ParE from Rhodospirillales is a plasmid stabilization protein, from a family known as the toxins of bacterial toxin–antitoxin systems. The site considered here combines its N-terminal tail and first strand with the neighboring helices.

The target sequence: MPPRYRLTDAAAADVERVLRHTAATFGPAQRDRYAALLERAAEALADNPRRPGALARPDLPGGLFSFRLDRVAGRRGAAAHVLYYRVLKTDEATVLIVRVLHEHMEPGLHVSGLMAEDAD

The starting binder, a nanobody: QLQLVESGGGLVQAGGSLRLSCTASGFSLGMGWFRQGPGKEREFVASINWRGTSTYYADSVKGRFTISRDNAKNTLYLQMNSLKSEDTAVYYCAAGWGRPALTLESASYWGKGTRVTVSS

Structure prediction before any mutation:
Amino acid sequence: MPPRYRLTDAAAADVERVLRHTAATFGPAQRDRYAALLERAAEALADNPRRPGALARPDLPGGLFSFRLDRVAGRRGAAAHVLYYRVLKTDEATVLIVRVLHEHMEPGLHVSGLMAEDAD
Amino acid sequence: QLQLVESGGGLVQAGGSLRLSCTASGFSLGMGWFRQGPGKEREFVASINWRGTSTYYADSVKGRFTISRDNAKNTLYLQMNSLKSEDTAVYYCAAGWGRPALTLESASYWGKGTRVTVSS
């Protein structure tokens, strides 16, 4: 069975914002490369949610992990975003991505309201 | 915020064909079609990844419906052939991020829907 992942509404909005900014700043070719990079990261986490580079974040609510996007970019510093996610125990998805934040943002300020979607 | 606008719905005789379109206000990685028949819950119809290389169909529409996308136009299509009265529904365009396929839970953006009525 193929590995599964999904994004919360907040994470989907994060990604839409990132790709819109990338297109506006660097053009559609760079947006497409960044989209492929985000997809590669999501697939990598779904395949192995505890892969090298995945960090448990007990400092954050909701049992979250973080994973830097540049870990799949082939060069450190090639991407500036961090995926924040939860590992699920359901048939629907292995990984729930809750935010995609720039590395300079404080994640605690941006994840505190996201616990309702996975109440089970 | 990504906006989705469906078009192409209408009245068609059983056995006929109809093509739905959905124009998105920006790039989205995953897109799909859902439908809600009279007195029924919204159900999955088809989804397609951002590259157009992976498609998924509900068993009830396999072989009759074809999903496709044109990323240059930010437009999603559903070609519906061999229509049956059971296909009567409001059809919704959806966008979101998930694998293996877009689901009700992974869809973050929704259109307002376009009505398809199949007369017998």
């Amino acid at each position: 069975m193929p590995p599964r992942y999904r994004l919360t509404d907040a994470a989907a909005a994060d990604v839409e914002r990132v790709l819109r900014h990338t297109a506006a700043t660097f053009g559609p070719a760079q947006r497409d490369r960044y989209a492929a990079l985000l997809e590669r990261a999501a697939e990598a986490l779904a395949d192995n949610p505890r892969r090298p580079g995945a960090l448990a974040r007990p400092d954050l609510p909701g049992g979250l992990f973080s994973f830097r996007l540049d870990r799949v970019a082939g060069r450190r510093g090639a991407a500036a975003h961090v995926l924040y996610y939860r590992v699920l125990k359901t048939d629907e998805a292995t990984v729930l991505i809750v935010r995609v934040l720039h590395e300079h943002m404080e994640p605690g300020l941006h994840v505190s309201g996201l616990m309702a979607e996975d109440a089970d | 915020q990504l906006q989705l606008v469906e078009s192409g719905g209408g009245l068609v005789q059983a056995g006929g064909s109809l093509r739905l379109s959905c124009t998105a206000s920006g790039f989205s990685l995953g897109m799909g079609w859902f439908r809600q028949g009279p007195g029924k819950e919204r159900e999955f119809v088809a989804s397609i990844n951002w590259r157009g290389t992976s498609t998924y169909y509900a068993d009830s529409v396999k072989g009759r419906f074809t999903i496709s996308r044109d990323n240059a136009k930010n437009t999603l299509y559903l070609q519906m052939n061999s229509l049956k009265s059971e296909d009567t529904a409001v059809y919704y365009c959806a966008a979101g991020w998930g694998r293996p396929a877009l689901t009700l839970e992974s869809a973050s953006y929704w259109g307002k829907g376009t009505r398809v009525t199949v007369s017998s």

On ParE, the tail leads into a strand at Y5–L7, followed by helical stretches spanning D9–L19 and R31–E43. The nanobody faces them with its binding loops, CDR1, CDR2 and CDR3, and is numbered sequentially along its chain. All structures here are computed, and every binding outcome is a prediction from a modelled interface, not a measurement. Substitutions are always in the nanobody, and each variant is compared with its parent, the best design up to that point.

## F27I and R99Y

What happens when F27I in CDR1 is paired with R99Y in CDR3? The modelled interface improves, and this variant becomes the parent.

The smaller I27 keeps ParE's L19 and R31 but leaves A35. Y99 lies against target R4, Y5 and E43, adding a backbone hydrogen bond with R4. The nanobody shifts, bringing N49 into a bond with target E43, while W97 loses its backbone bond to target L7. Neither substitution can claim the gain alone.

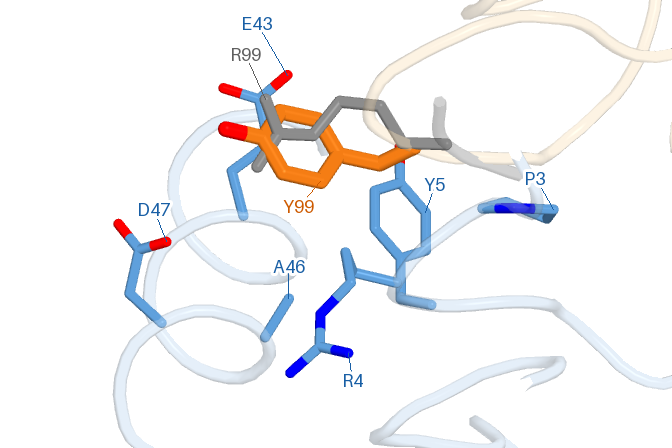
R99Y, with the old side chain in gray, the new one in orange, and target residues including R4, Y5 and E43 in blue. Each close-up shows one of several predicted models, with close polar atoms joined by dashes; some don't hold up in repeat predictions, and the text doesn't count them.

## N49M and A101L

Do the more hydrophobic N49M in CDR2 and A101L in CDR3 suit the site? The variant is expected to be a much weaker binder.

The amide of N49 hydrogen-bonds to ParE's E39 and E43. Methionine still touches E39 but cannot donate those bonds. Binder position 101 has no consistent partner before or after, so the lost polar contacts are the likelier cause.

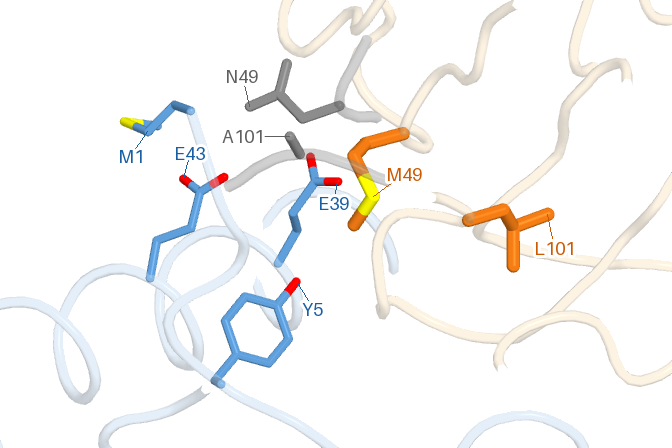
N49M and A101L with target M1, Y5, E39 and E43.

## W50Y, P100W and A101F

How does the aromatic trio W50Y, P100W and A101F fare? It is predicted to destabilize the complex greatly, leaving no reliable binding pose.

In the parent, W50 covers ParE's helix at D32, A35 and A36, and P100 rests against the target's N-terminal residues. Bulky rings may disrupt the CDR3 fit, but the individual effects cannot be separated.

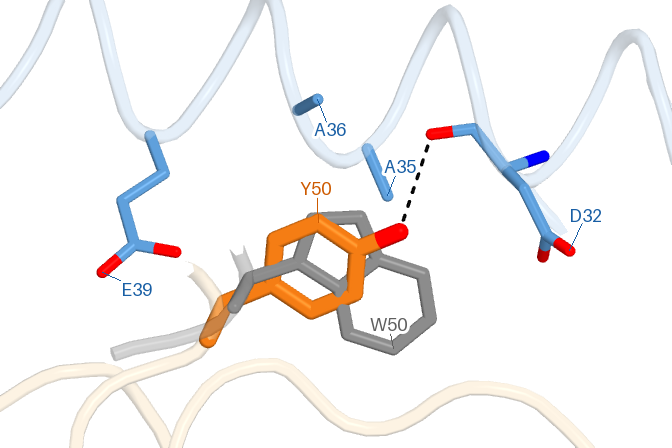
W50Y beside target D32, A35, A36 and E39.

## Y99G

What if Y99G removes a CDR3 side chain altogether? The substitution is computed to be favorable and is carried forward.

Glycine gives up the ring's contacts with ParE's R4, Y5 and E43 but keeps the backbone bond with Y5. Meanwhile, W97 regains its backbone bond to target L7, and P100 reaches target E43. Glycine's flexibility plausibly lets the loop align better with the ParE strand.

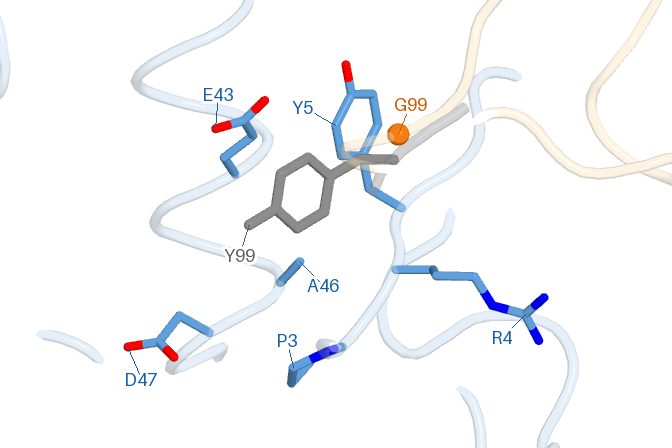
Y99G near target R4, Y5 and E43.

## S108D

Does adding a negative charge late in CDR3 with S108D matter? Predicted affinity is essentially unchanged, so the parent stays. Neither serine nor aspartate holds a lasting contact with ParE in this pose, which probably explains the indifference.

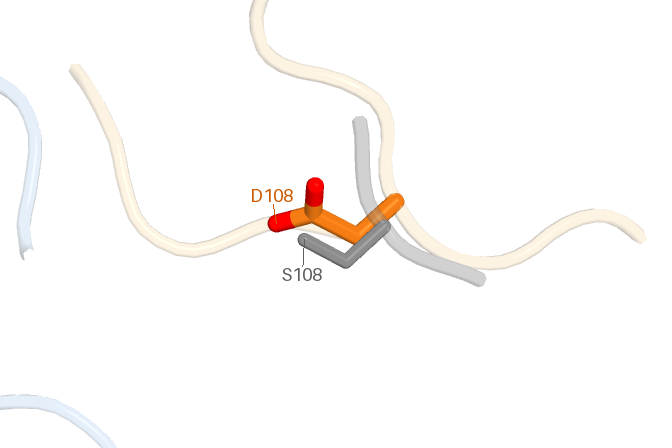
S108D, with no target residue close enough to draw.

## W50Y and G99Y

What comes of introducing tyrosines through W50Y and G99Y? The modelled interface deteriorates.

Y50 remains on ParE's A35 and A36 and hydrogen-bonds to D32. Y99 reaches as far as target A46 and D47, but the pose moves and CDR3 loses its backbone bonds to target Y5 and L7. The added side-chain contacts seem a poor trade for that strand pairing, although W50Y may contribute too.

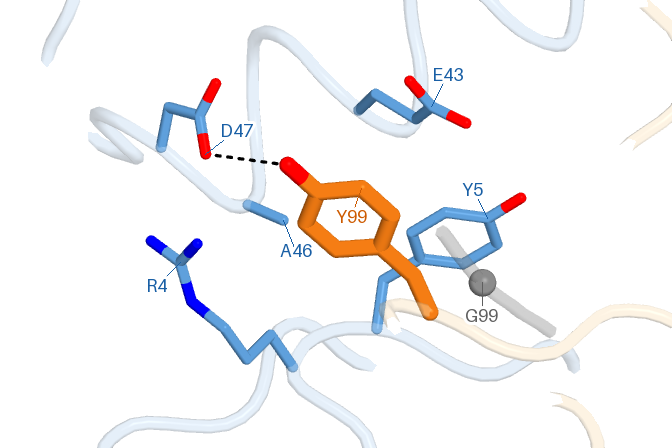
G99Y among target R4, Y5, E43, A46 and D47.

## S54G and P100E

How does S54G in CDR2 combine with P100E in CDR3? The pair is expected to reduce affinity sharply, and the nanobody cannot be placed with confidence.

S54 only grazes ParE's E43, whereas P100 sits against R4 and E43. Glutamate would remove proline's backbone constraint and bring a negative charge near E43, either of which could hurt.

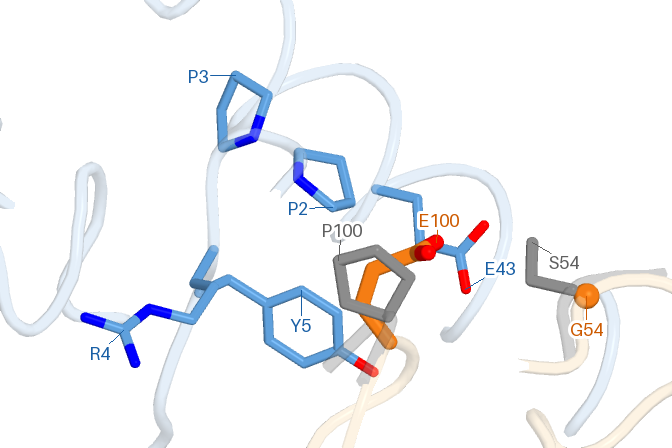
P100E and S54G overlaid on the parent's pose, near target R4, Y5 and E43.

## I27D

Is an acid welcome in CDR1, as in I27D? This substitution is computed to be highly unfavorable, and no dependable pose emerges.

I27 leans on ParE's R31, so aspartate might look like a natural salt-bridge partner. Arginine also has a long hydrocarbon stem, however, and target L19 lies nearby. The result suggests that this patch needs nonpolar contact more than an opposite charge.

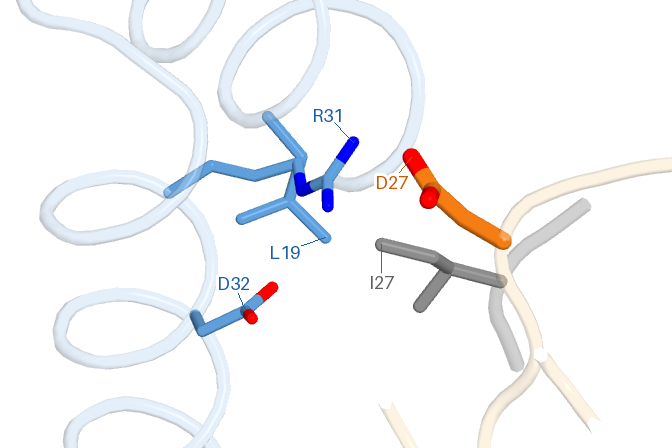
I27D placed on the parent's pose, with target L19, R31 and D32.

## I27F, S54F and A101F

What does a phenylalanine in each loop do, through I27F, S54F and A101F? The modelled interface deteriorates badly.

F27 spreads over ParE's L19, R31 and A35, F101 meets target P2 and P3, and F54 hardly engages. As the binder repositions, the backbone bond to target L7 passes from W97 to G98, and W50 loses its bond to target D32. The added bulk may pull the loops out of their preferred alignment.

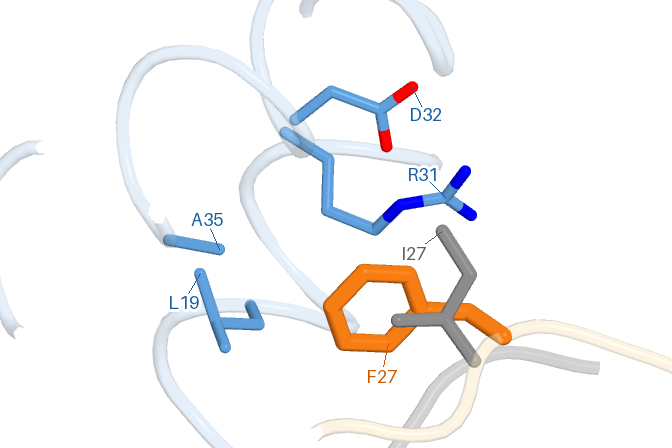
I27F near target L19, R31 and A35, with the parent overlaid on the new pose.

## A101S

Does adding a hydroxyl to CDR3 with A101S make a difference? The change is computed to be neutral and is not kept. Alanine brushes ParE's M1 and serine brushes R4, so both appear too peripheral to matter much.

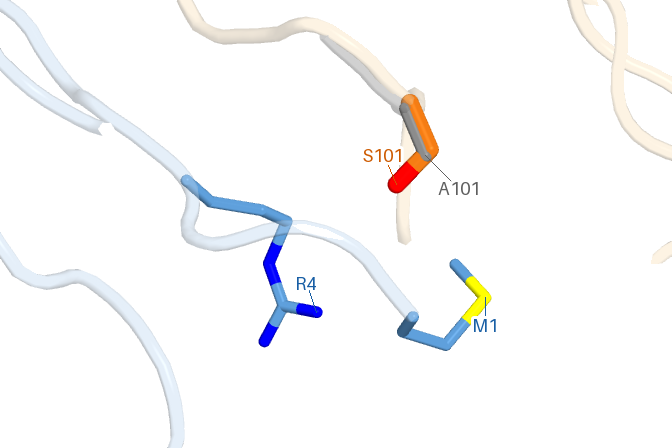
A101S with target M1 and R4.

## R51N and Y109N

What follows from R51N in CDR2 and Y109N at the end of CDR3? A far weaker binder is expected, with no trustworthy pose.

R51 forms salt bridges with ParE's E39 and E43, which a short, neutral asparagine cannot reproduce. Y109 only skims target E16, making the missing arginine the stronger suspect.

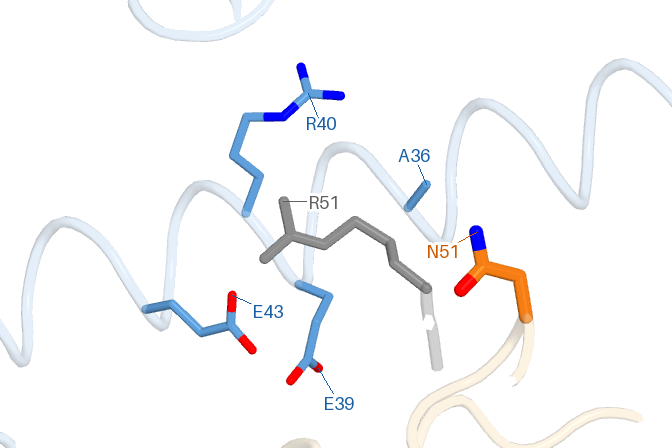
R51N beside target A36, E39, R40 and E43.

## P100L

Can leucine stand in for the CDR3 proline through P100L? The swap is predicted to destabilize the complex severely.

Leucine touches ParE's P2 instead of R4 and E43. The pose changes, and the backbone bonds from W97 to target L7 and from G99 to target Y5 disappear. Proline's ring probably holds the loop in a shape that lets its neighbors pair with the strand.

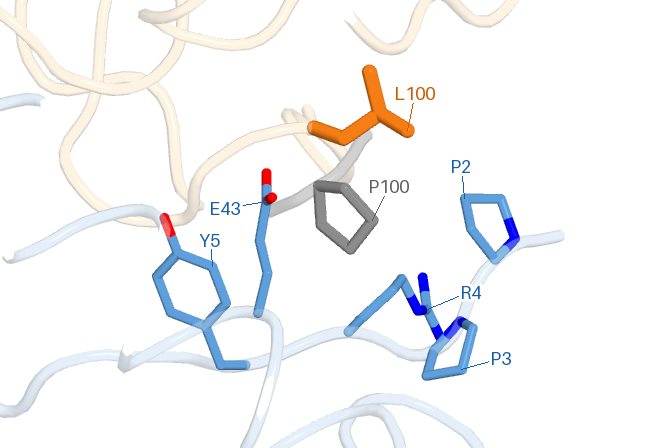
P100L with target P2, R4, Y5 and E43.

## S54Y and E105R

What about S54Y together with a CDR3 charge reversal, E105R? Expected affinity stays about level, and the parent is retained.

Y54 gains contact with ParE's P2 and E43, while R105 turns a like-charge encounter with target E92 into a salt bridge. These look like useful changes, and the contacts do not explain why they bring no gain.

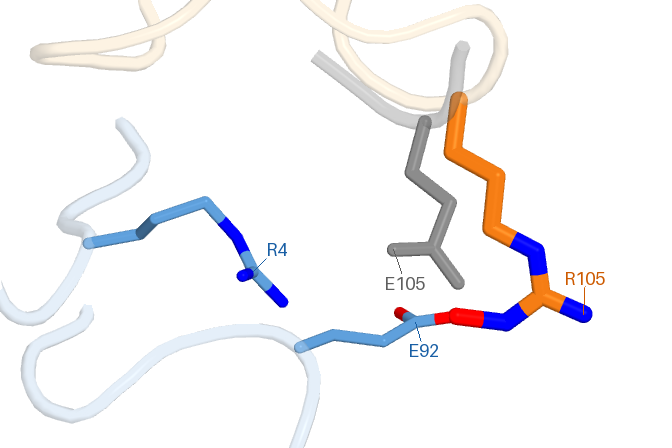
E105R with target R4 and E92.

## N49Q and R51F

How does CDR2 respond to N49Q and R51F? The combination is computed to be strongly unfavorable.

Glutamine keeps an amide but, being longer, apparently misses the hydrogen bonds N49 makes to ParE's E39 and E43. F51 contacts target A35 and cannot replace arginine's salt bridges. Together, the substitutions strip the acidic patch of these polar partners, a likely reason for the decline.

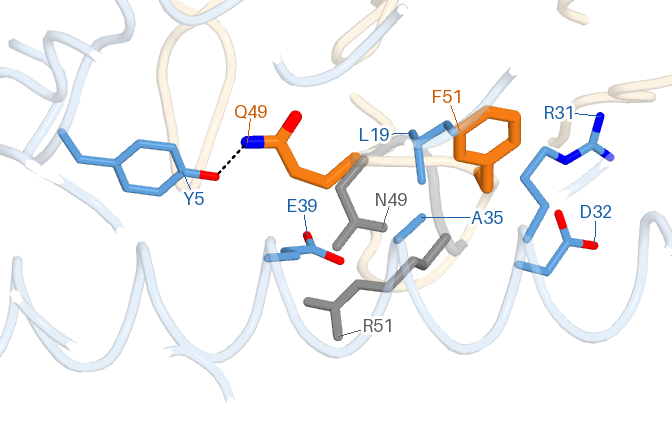
R51F and N49Q near target D32, A35 and E39, with the parent overlaid on the new pose.

## R51Y, W97L and T103W

Where do R51Y, W97L and T103W lead? They are expected to reduce affinity greatly, and the model settles on no convincing pose.

Tyrosine removes the charge that pairs with ParE's E39 and E43. Leucine shrinks a CDR3 side chain that lies against target L7, A12, V15 and E16, while T103 has no regular contact to lose. The result fits a need for R51 without isolating it.

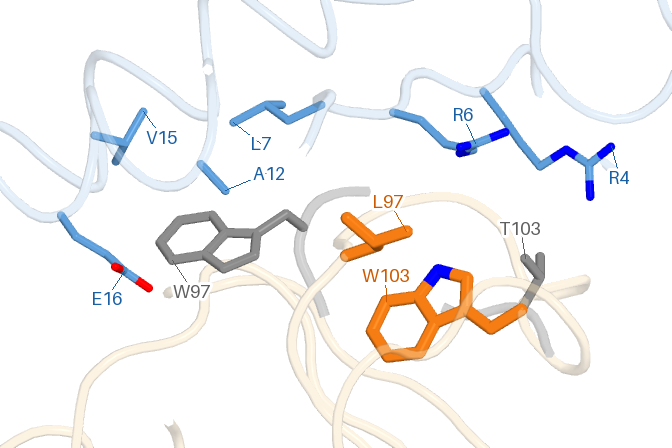
W97L and T103W laid onto the parent's pose, with target R6, L7, A12, V15 and E16.

## W50F, R51K and E105V

How do the conservative W50F and R51K perform alongside E105V? This variant is expected to be a weaker binder.

F50 still covers ParE's D32, A35 and A36, though without the hydrogen bond to D32. K51 stays near the positive target R40 yet makes no salt bridge to E39 or E43, hinting that arginine's reach and shape matter beyond its charge. V105 has no steady partner, and W97 loses its backbone bond to target L7.

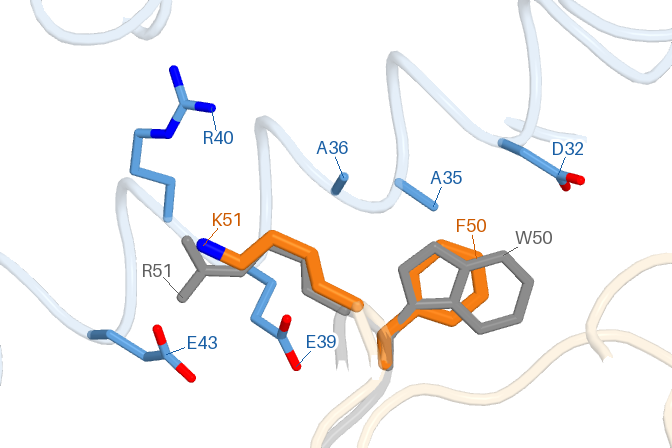
W50F and R51K along target D32, A36, E39, R40 and E43.

## L29Y, Y56F and G99L

What is the effect of L29Y in CDR1, Y56F at the edge of CDR2 and G99L in CDR3? The modelled interface becomes much worse.

Y29 adds contact with ParE's L38, F56 finds target M1, and L99 bonds through its backbone to target R4 and Y5. However, hydrogen bonds from W97 to target L7 and from W50 to target D32 are lost. Replacing G99 may again strain the strand pairing, though any of the substitutions could contribute.

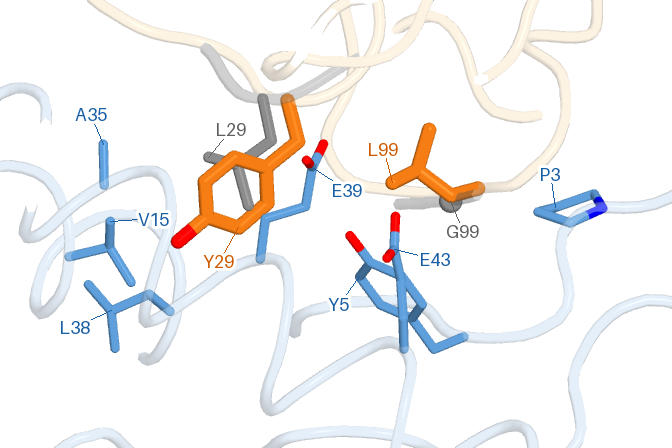
G99L and L29Y with target Y5, L38, E39 and E43.

## W97L and G99R

What happens when CDR3 takes W97L and G99R together? A large destabilization of the complex is predicted.

R99 gains a salt bridge with ParE's E43, and L97 touches target Y5 and L7, but the binder shifts and loses its backbone bonds to those strand residues. N49 also gives up its bond to target E43. The new charge pair apparently cannot offset these losses.

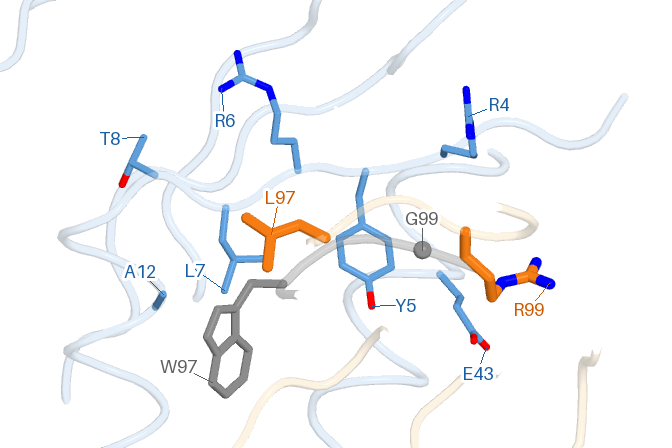
W97L and G99R near target Y5, L7, A12 and E43.

## W50F, W97L and S106T

What results from W50F in CDR2 with W97L and S106T in CDR3? The set is expected to enhance affinity, and all three substitutions are kept.

F50 covers ParE's D32, A35 and A36 despite losing tryptophan's hydrogen bond to D32. L97 rests on target L7 and D9 and, with G99 present, preserves the backbone bond to L7. T106, like serine, scarcely meets target R6. Elsewhere, I27 picks up target L19 and A101 reaches target P2.

No single substitution can be credited. Still, W50F and W97L appear earlier in poorer variants that also replace R51 or G99, which suggests that they need those residues in place.

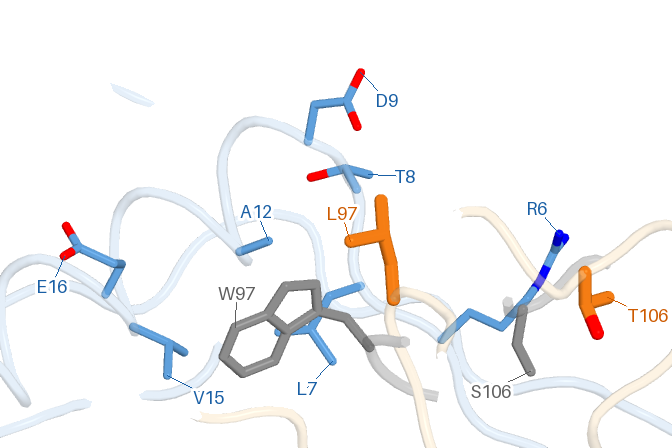
W97L and S106T with target R6, L7, D9 and A12.

## The resulting nanobody

This last variant is the best overall and is predicted to be a far stronger binder than the starting design. It carries F27I, W50F, W97L, R99G and S106T.

Its sequence: QLQLVESGGGLVQAGGSLRLSCTASGISLGMGWFRQGPGKEREFVASINFRGTSTYYADSVKGRFTISRDNAKNTLYLQMNSLKSEDTAVYYCAAGLGGPALTLETASYWGKGTRVTVSS

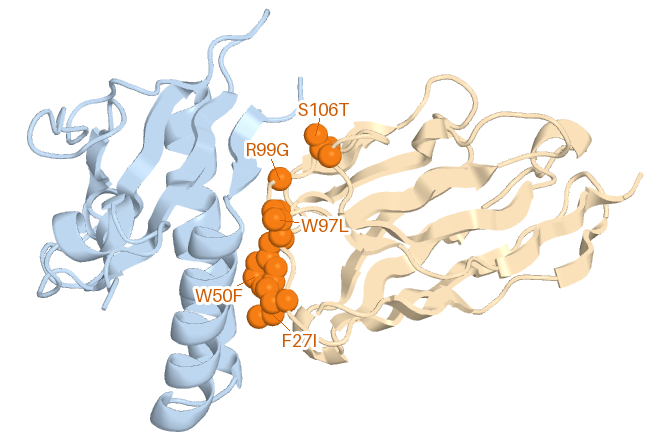
The final complex, with ParE in pale blue, the nanobody in pale orange and side chains that differ from the start as orange spheres.

## What ParE wants from a binder

The predictions favor a CDR3 whose backbone pairs with ParE's strand, joining binder position 97 to target L7 and position 99 to target Y5. A hydrophobic residue at 97, glycine at 99 and proline at 100 appear to support this best.

Along the helices, they favor N49 and R51 as polar partners for target E39 and E43, and an aromatic ring at binder position 50, phenylalanine in the best design, over target D32, A35 and A36. Binder position 27 suits a nonpolar side chain such as isoleucine against target L19 and R31.

The changes to avoid in the binder are an acid at 27, replacement of N49, R51 or P100, and bulky residues at 99. Small changes at 101 and 108 are computed to matter little, and extra side-chain contacts generally fail to compensate when the backbone pairing slips.